The surface this nanobody covers is a patch of strands and loops on an ASCH domain-containing protein from Enterococcus, where exposed isoleucines lie between the N-terminal tail and a run of acidic residues.

Target sequence: MEQQHPTIHTLKIETEFFKAVKERRKTFEIRKNDRNFQVGDILILEEYMNGMYLDDECEAEVIYITDYAQREGYVVLGIELH

Starting nanobody: QVQLQESGGGLVQAGDSLRLSCTTSGSTFSRLVMGWFRQAPGEEREFGASIFASGFTNYADSVKGRFTISRDNAKNTVYLQMNSLKAEDTAVYYCAALSPRGGSYPNDYNYWGQGTQVTVSS

This is the structural model for those sequences.
């Protein structure tokens, strides 16, 4: 049986949070789960500010998911930066 | 927009090696996720290999250990080195790219080449 490659999600991330993720200080993302995120999925986080992409990004793997204590439809994604 | 052109297909014998190339134009190559897919007659297109901008690679189980994906950002080119070819590797091989830029994308690759035929004879 052939395996599909991991699902890839492209997401905007504001500059402040982008920096924290890149510095490995922020190891999670809180997102509306309109993408049906799964453990093993890859996030491409695209730096975004003032309505513009800044042409920088990083890749992170979703390693944990929980909706505990979240508003309906939101999840906390534990991420590990590539 | 990204445009992709495959090359390097052909007729070879089982056990031979072959290297496919795929050149890109338009978008910034170094930021693309690149992939190789293949489709045999009467079959659905199937994943072969992918390489992320970071250099992280994935392979389908059927080709792992025999195929190697690589990229050369200076030449805007992705390669598929295919070793120990088997008759079941006969297919049209498609280069594909996922560009992260431009807002919400589907989870699938957004750009595709026209394909190059690889035929492996016994």
């Amino acid at each position: 049986m052939e395996q599909q490659h991991p699902t890839i999600h492209t997401l905007k991330i504001e500059t402040e949070f982008f920096k924290a993720v890149k510095e490995r200080r922020k190891t999670f993302e809180i997102r509306k789960n309109d993408r049906n995120f799964q453990v093993g999925d890859i996030l491409i986080l695209e730096e975004y500010m003032n309505g513009m992409y800044l042409d920088d990004e990083c890749e992170a793997e979703v390693i944990y998911i929980t909706d505990y204590a979240q508003r309906e439809g939101y999840v906390v994604l534990g991420i590990e930066l590539h | 927009q990204v445009q992709l052109q495959e090359s390097g297909g052909g007729l070879v014998q089982a056990g031979d090696s072959l290297r496919l190339s795929c050149t890109t134009s338009g978008s910034t190559f170094s930021r693309l996720v690149m992939g190789w897919f293949r489709q045999a007659p009467g079959e659905e297109r199937e994943f072969g290999a992918s390489i992320f901008a970071s250099g992280f690679t994935n392979y389908a189980d059927s080709v792992k250990g025999r195929f190697t994906i690589s990229r050369d950002n200076a030449k805007n080119t992705v390669y598929l080195q295919m070793n120990s070819l088997k008759a079941e590797d006969t297919a049209v091989y498609y280069c594909a790219a996922l560009s992260p830029r431009g807002g919400s994308y589907p989870n699938d690759y957004n750009y595709w080449g026209q394909g190059t035929q690889v035929t492996v004879s016994s």

Numbering runs sequentially along each chain, not by an antibody scheme, and residues belong to the binder unless marked as the target's. Nothing here is measured in a lab: the structures and every outcome come from computational prediction.

## Mutant 1

Q: What does P100Q/R101K do in CDR3?

A: It ranks far worse than the start, our first working design. P100 rests against target I44 and E46, and R101 forms a salt bridge with target D55. The mutant cannot be placed reliably, perhaps for want of proline's rigidity or arginine's reach.

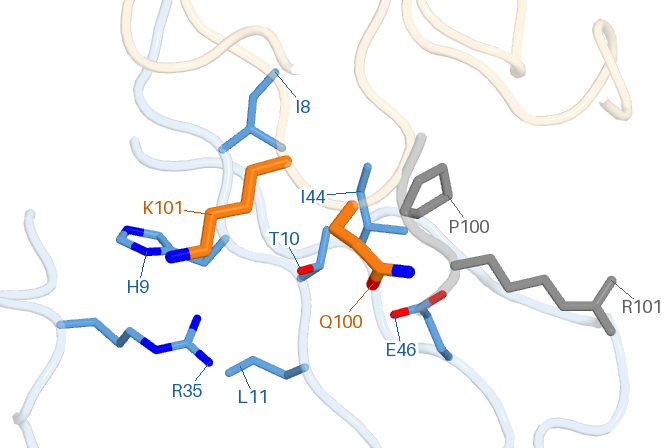
P100Q/R101K overlaid on the earlier pose, with old side chains gray, new ones orange and target residues, including I44 and E46, blue. Each close-up shows one of several predicted models, with close polar atoms joined by dashes; some don't hold up in repeat predictions, and the text doesn't count them.

## Mutant 2

Q: How does R31L/S54H, spanning CDR1 and CDR2, fare?

A: The modelled interface deteriorates sharply, leaving no dependable pose. Leucine cannot reproduce R31's salt bridge to target E57, and histidine may be too bulky where S54 hydrogen-bonds to target E59.

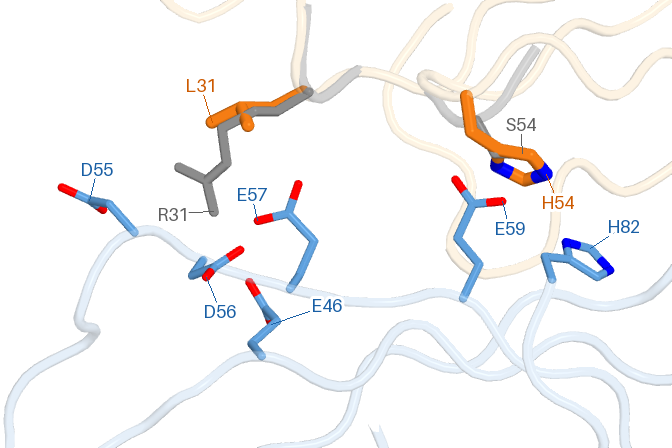
R31L/S54H on the earlier pose, near target E57 and E59.

## Mutant 3

Q: What about R31E/P100L?

A: It is expected to hurt badly, and its placement is uncertain. Glutamate probably repels target D55 and E57, while leucine may loosen the loop over target I44.

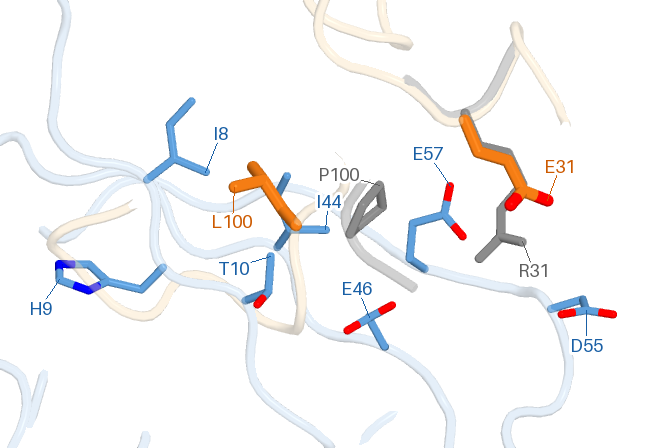
R31E/P100L overlaid beside target I44, D55 and E57.

## Mutant 4

Q: What follows from G102W/Y105D in CDR3?

A: Predicted binding is much weaker, with no clear pose. Neither original residue touches the target steadily, so contacts do not explain this. The loop may need glycine's flexibility.

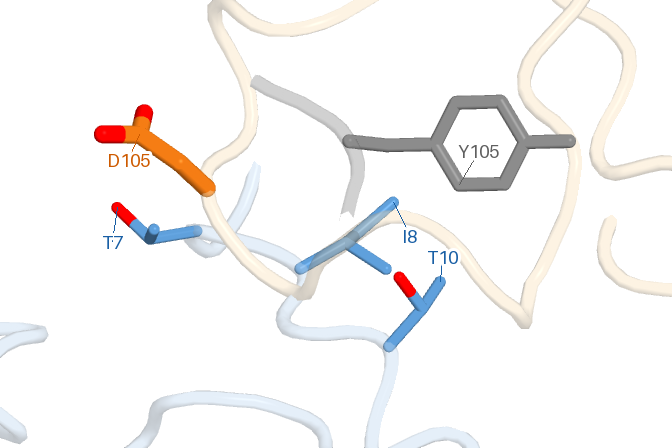
Y105D overlaid near target T7, I8 and T10.

## Mutant 5

Q: Does L98V alone, in CDR3, make a difference?

A: Yes, it ranks much worse. L98 lies against target I8, and the shorter valine may leave a hydrophobic gap, though no trustworthy pose confirms this.

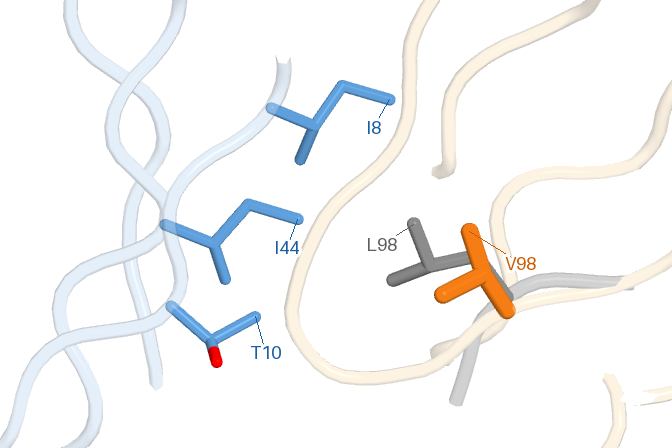
L98V on the earlier pose, with target I8 and I44.

## Mutant 6

Q: And V33A, in CDR1?

A: The modelled interface deteriorates severely and the docking becomes uncertain. V33 only grazes target I8 and I44, but its two methyl groups may support the surrounding packing.

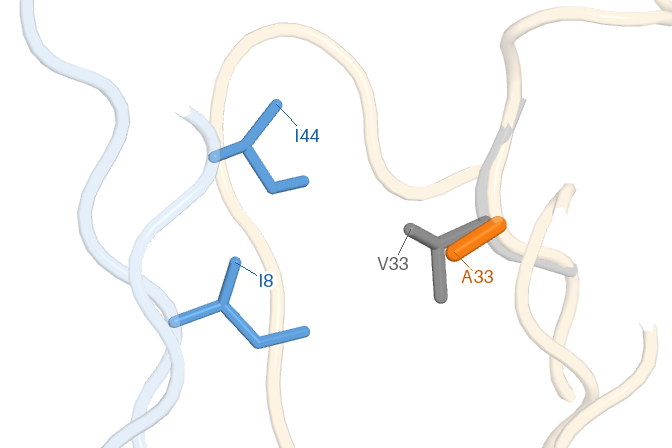
V33A overlaid beside target I8 and I44.

## Mutant 7

Q: How does S54Y/N107H, in CDR2 and CDR3, compare?

A: It ranks far worse, without a reliable pose. S54 hydrogen-bonds to target E59 and N107 leans on target I8. A ring could crowd either site.

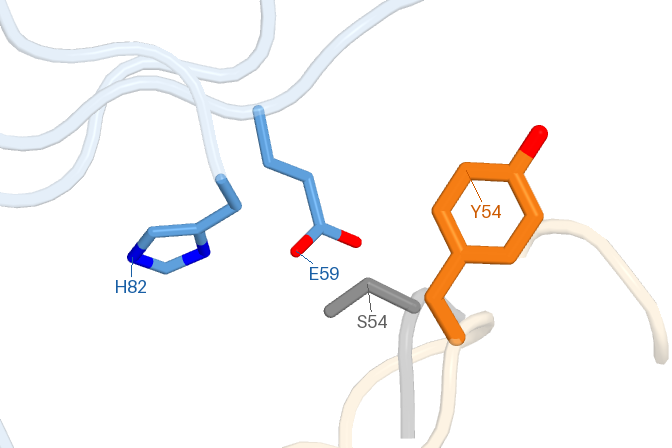
S54Y overlaid near target E59 and H82.

## Mutant 8

Q: What happens with R31Y/N107R?

A: It is predicted to bind far more weakly, and its contacts are unresolved. Tyrosine removes the charge facing target E57, while arginine brings a charge near hydrophobic target I8.

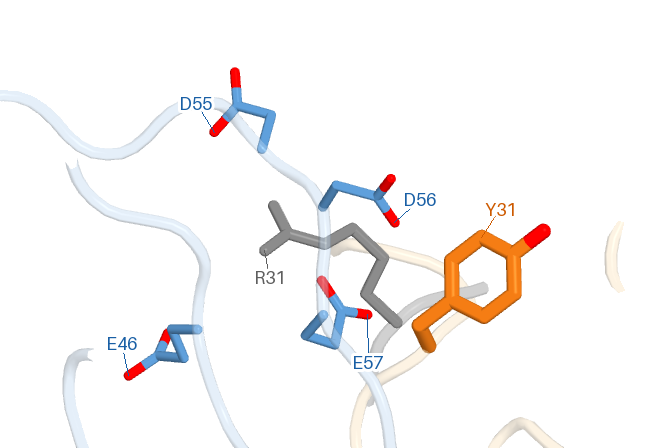
R31Y on the earlier pose, beside target D55 and E57.

## Mutant 9

Q: Where does the CDR3 pair N107H/Y109V rank?

A: Far below the working design, with no convincing placement. Valine probably cannot cover target H5 as Y109's ring does, and histidine may disturb the contact with target I8.

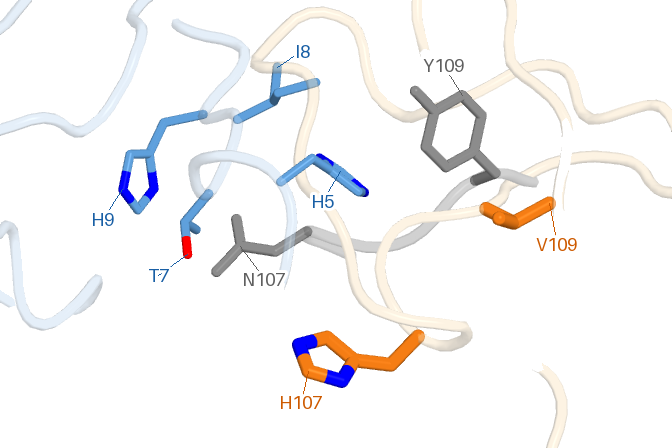
N107H/Y109V overlaid near target H5 and I8.

## Mutant 10

Q: What does N58V do in CDR2?

A: It is expected to help, and joins the working design. Both side chains sit against target P6, but nonpolar valine plausibly suits that ring better. S50 and Y109 also gain hydrogen bonds to target H5.

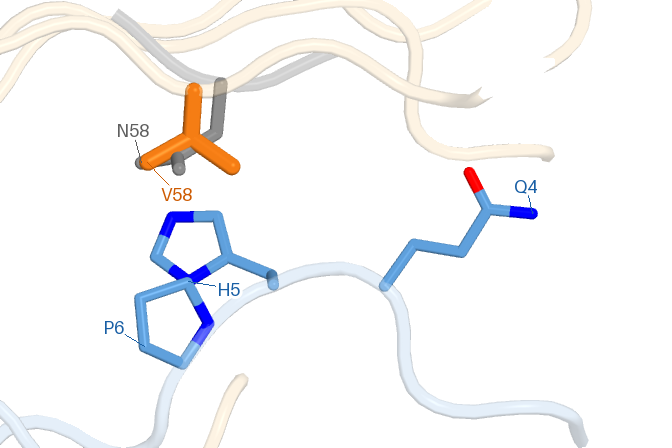
N58V with target Q4, H5 and P6.

## Mutant 11

Q: How does F52H/N107S, in CDR2 and CDR3, fare?

A: It ranks much worse and cannot be docked with confidence. F52 covers target I8, I42 and E59, whereas N107 now only brushes the target's tail. Polar histidine is probably a poor partner for isoleucines, though neither change is tested alone.

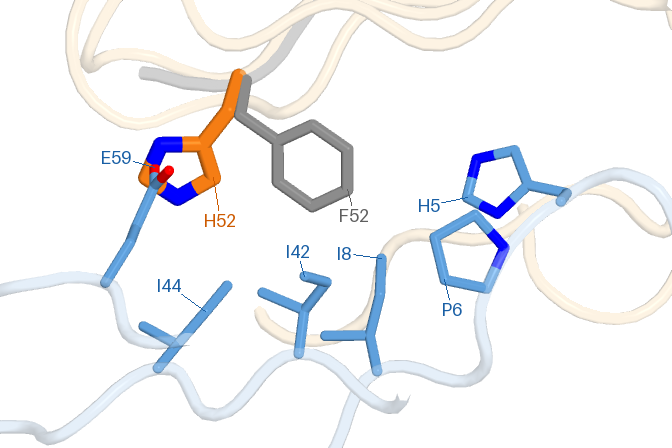
F52H overlaid near target I8, I42 and E59.

## Mutant 12

Q: Does removing a hydroxyl with Y105F matter?

A: The ranking hardly moves, so the working design stays. Neither ring holds a steady target contact. Gains elsewhere, including a hydrogen bond from N107 to the backbone of target I8, bring no evident benefit.

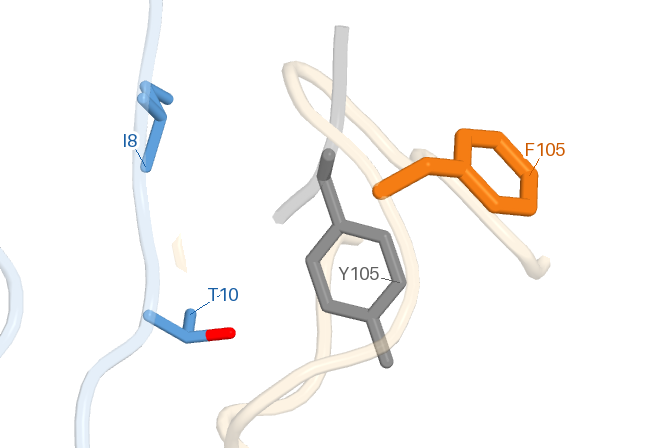
Y105F with target I8 and T10.

## Mutant 13

Q: What about Y105S/N107Q?

A: It ranks about level and is not kept. S105 skims target R35, while Q107 replaces light tail contacts with a backbone pairing to target I8 and a hydrogen bond to target T10. Extra contacts need not mean a better design.

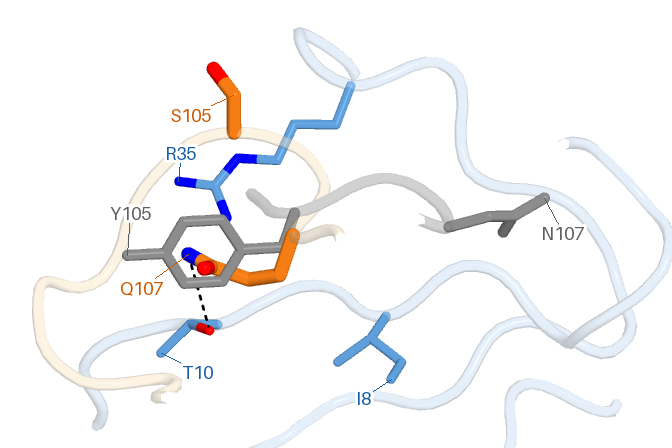
Y105S/N107Q near target I8, T10 and R35, with the old binder laid onto the new pose.

## Mutant 14

Q: What comes of adding two acids with R31E/S50D?

A: Much weaker binding is predicted, with no settled pose. R31's salt bridges to target D55 and E57 presumably give way to repulsion, and aspartate may upset the hydrogen bond from S50, in CDR2, to target H5.

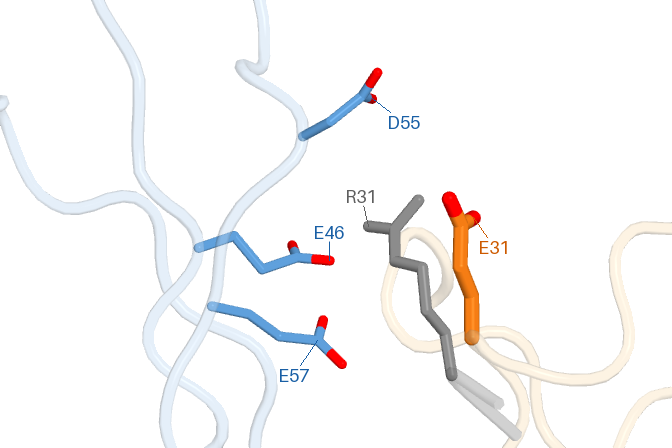
R31E with target E46, D55 and E57.

## Mutant 15

Q: How does Y105S/P106T compare?

A: The modelled interface improves, and both changes carry forward. Neither position had a steady contact. Now S105 hydrogen-bonds to target H9 and R35, while T106 and S104 pair backbone to backbone with target I8 and T10 respectively. Replacing proline frees a backbone NH, which may permit this strand-like pairing, though the credit belongs to the pair. A53 and S54 lose their backbone bonds to target E59.

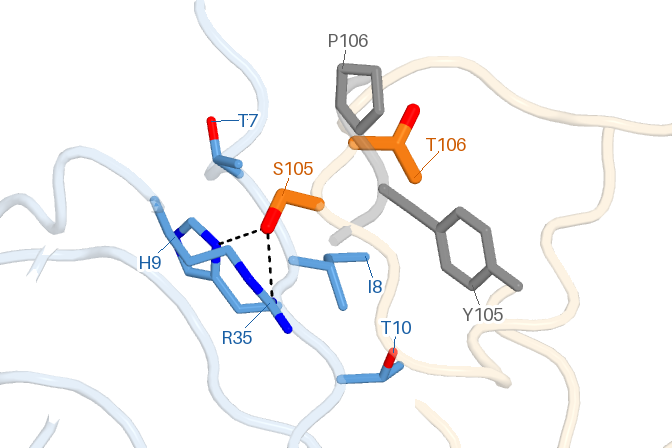
Y105S/P106T with target I8, H9, T10 and R35.

## Mutant 16

Q: What does S104R/N107V do in the same loop?

A: It ranks better and becomes the working design. R104 keeps serine's backbone bonds to target T10 and R35, so its contacts explain no gain. V107 packs against target T7, which asparagine only grazed, and its branched shape may favor an extended backbone.

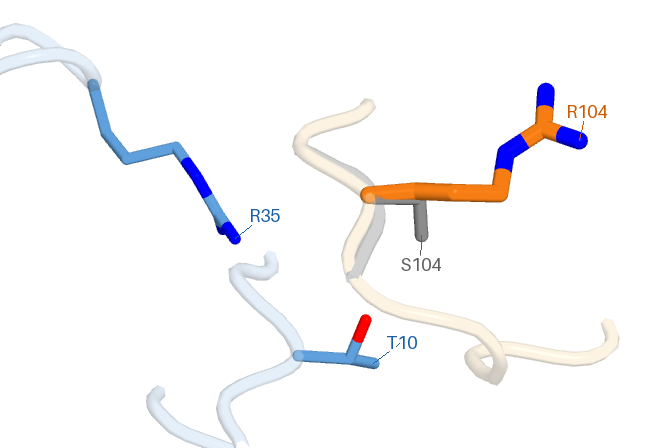
S104R with target T10 and R35.

## Mutant 17

Q: And R31K/S105D?

A: It is expected to hurt greatly. K31 keeps both salt bridges, and D105 trades serine's contact with target H9 for a salt bridge to target R35. But the pose shifts: S50, G102 and G103 lose hydrogen bonds to target H5, E46 and T10 respectively. Those losses may outweigh new bonds elsewhere to target E59 and H9.

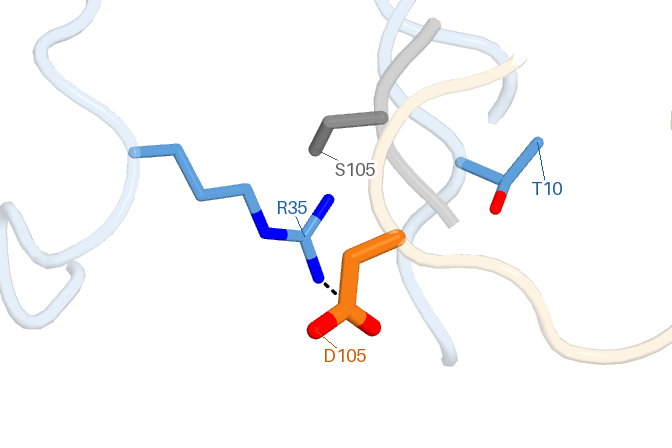
S105D near target T10 and R35, with the old binder laid onto the new pose.

## Mutant 18

Q: What follows from A53M/F56Y in CDR2?

A: It is predicted to bind more tightly, and both changes are kept. A53 scarcely reached target E59, whereas M53 settles against target I44, plausibly extending the hydrophobic contact. Y56 retains phenylalanine's packing with target I42 and H82, and S54 regains its backbone bond to target E59.

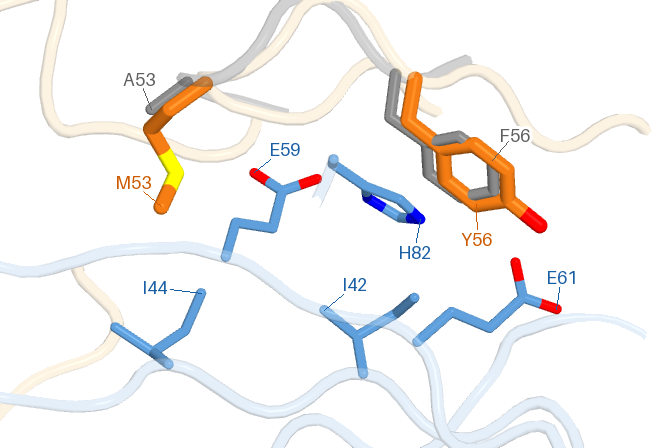
A53M/F56Y with target I42, I44, E59 and H82.

## Reading the interface

The best design is mutant 18, which carries A53M/F56Y/N58V/S104R/Y105S/P106T/N107V. It ranks far better than the start, with a confidently predicted interface.

Final sequence: QVQLQESGGGLVQAGDSLRLSCTTSGSTFSRLVMGWFRQAPGEEREFGASIFMSGYTVYADSVKGRFTISRDNAKNTVYLQMNSLKAEDTAVYYCAALSPRGGRSTVDYNYWGQGTQVTVSS

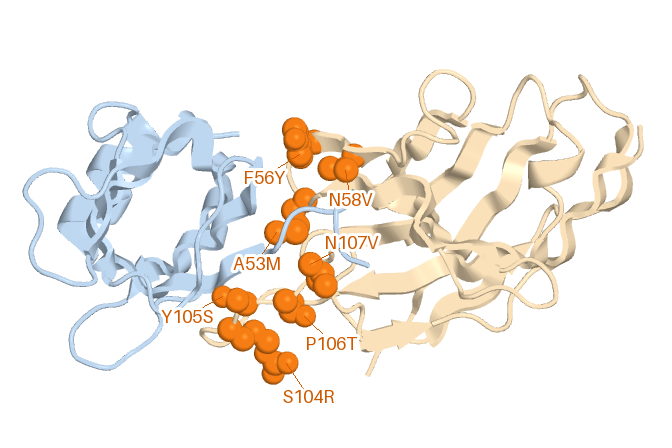
The final complex, with the target pale blue, the binder pale orange and side chains that differ from the start as orange spheres.

The predictions favor hydrophobic cover for target I8, I42 and I44, supplied by V33, F52, M53, Y56, L98 and P100. Along the target's tail, they favor valines at binder positions 58 and 107, with F47, S50 and Y109 around target H5. The acidic patch suits positive R31 and R101 opposite target D55 and E57, and small, polar S54 beside target E59. In CDR3, they favor a backbone at positions 104 to 106 that can pair with the target's strand, with S105 reaching target H9 and R35.

The clearest things to avoid are shrinking V33 or L98, since each change alone is expected to hurt greatly. Replacing R31, enlarging S54, removing P100, making F52 polar or putting aspartate at binder position 105 also looks unfavorable, although that evidence comes only from paired changes.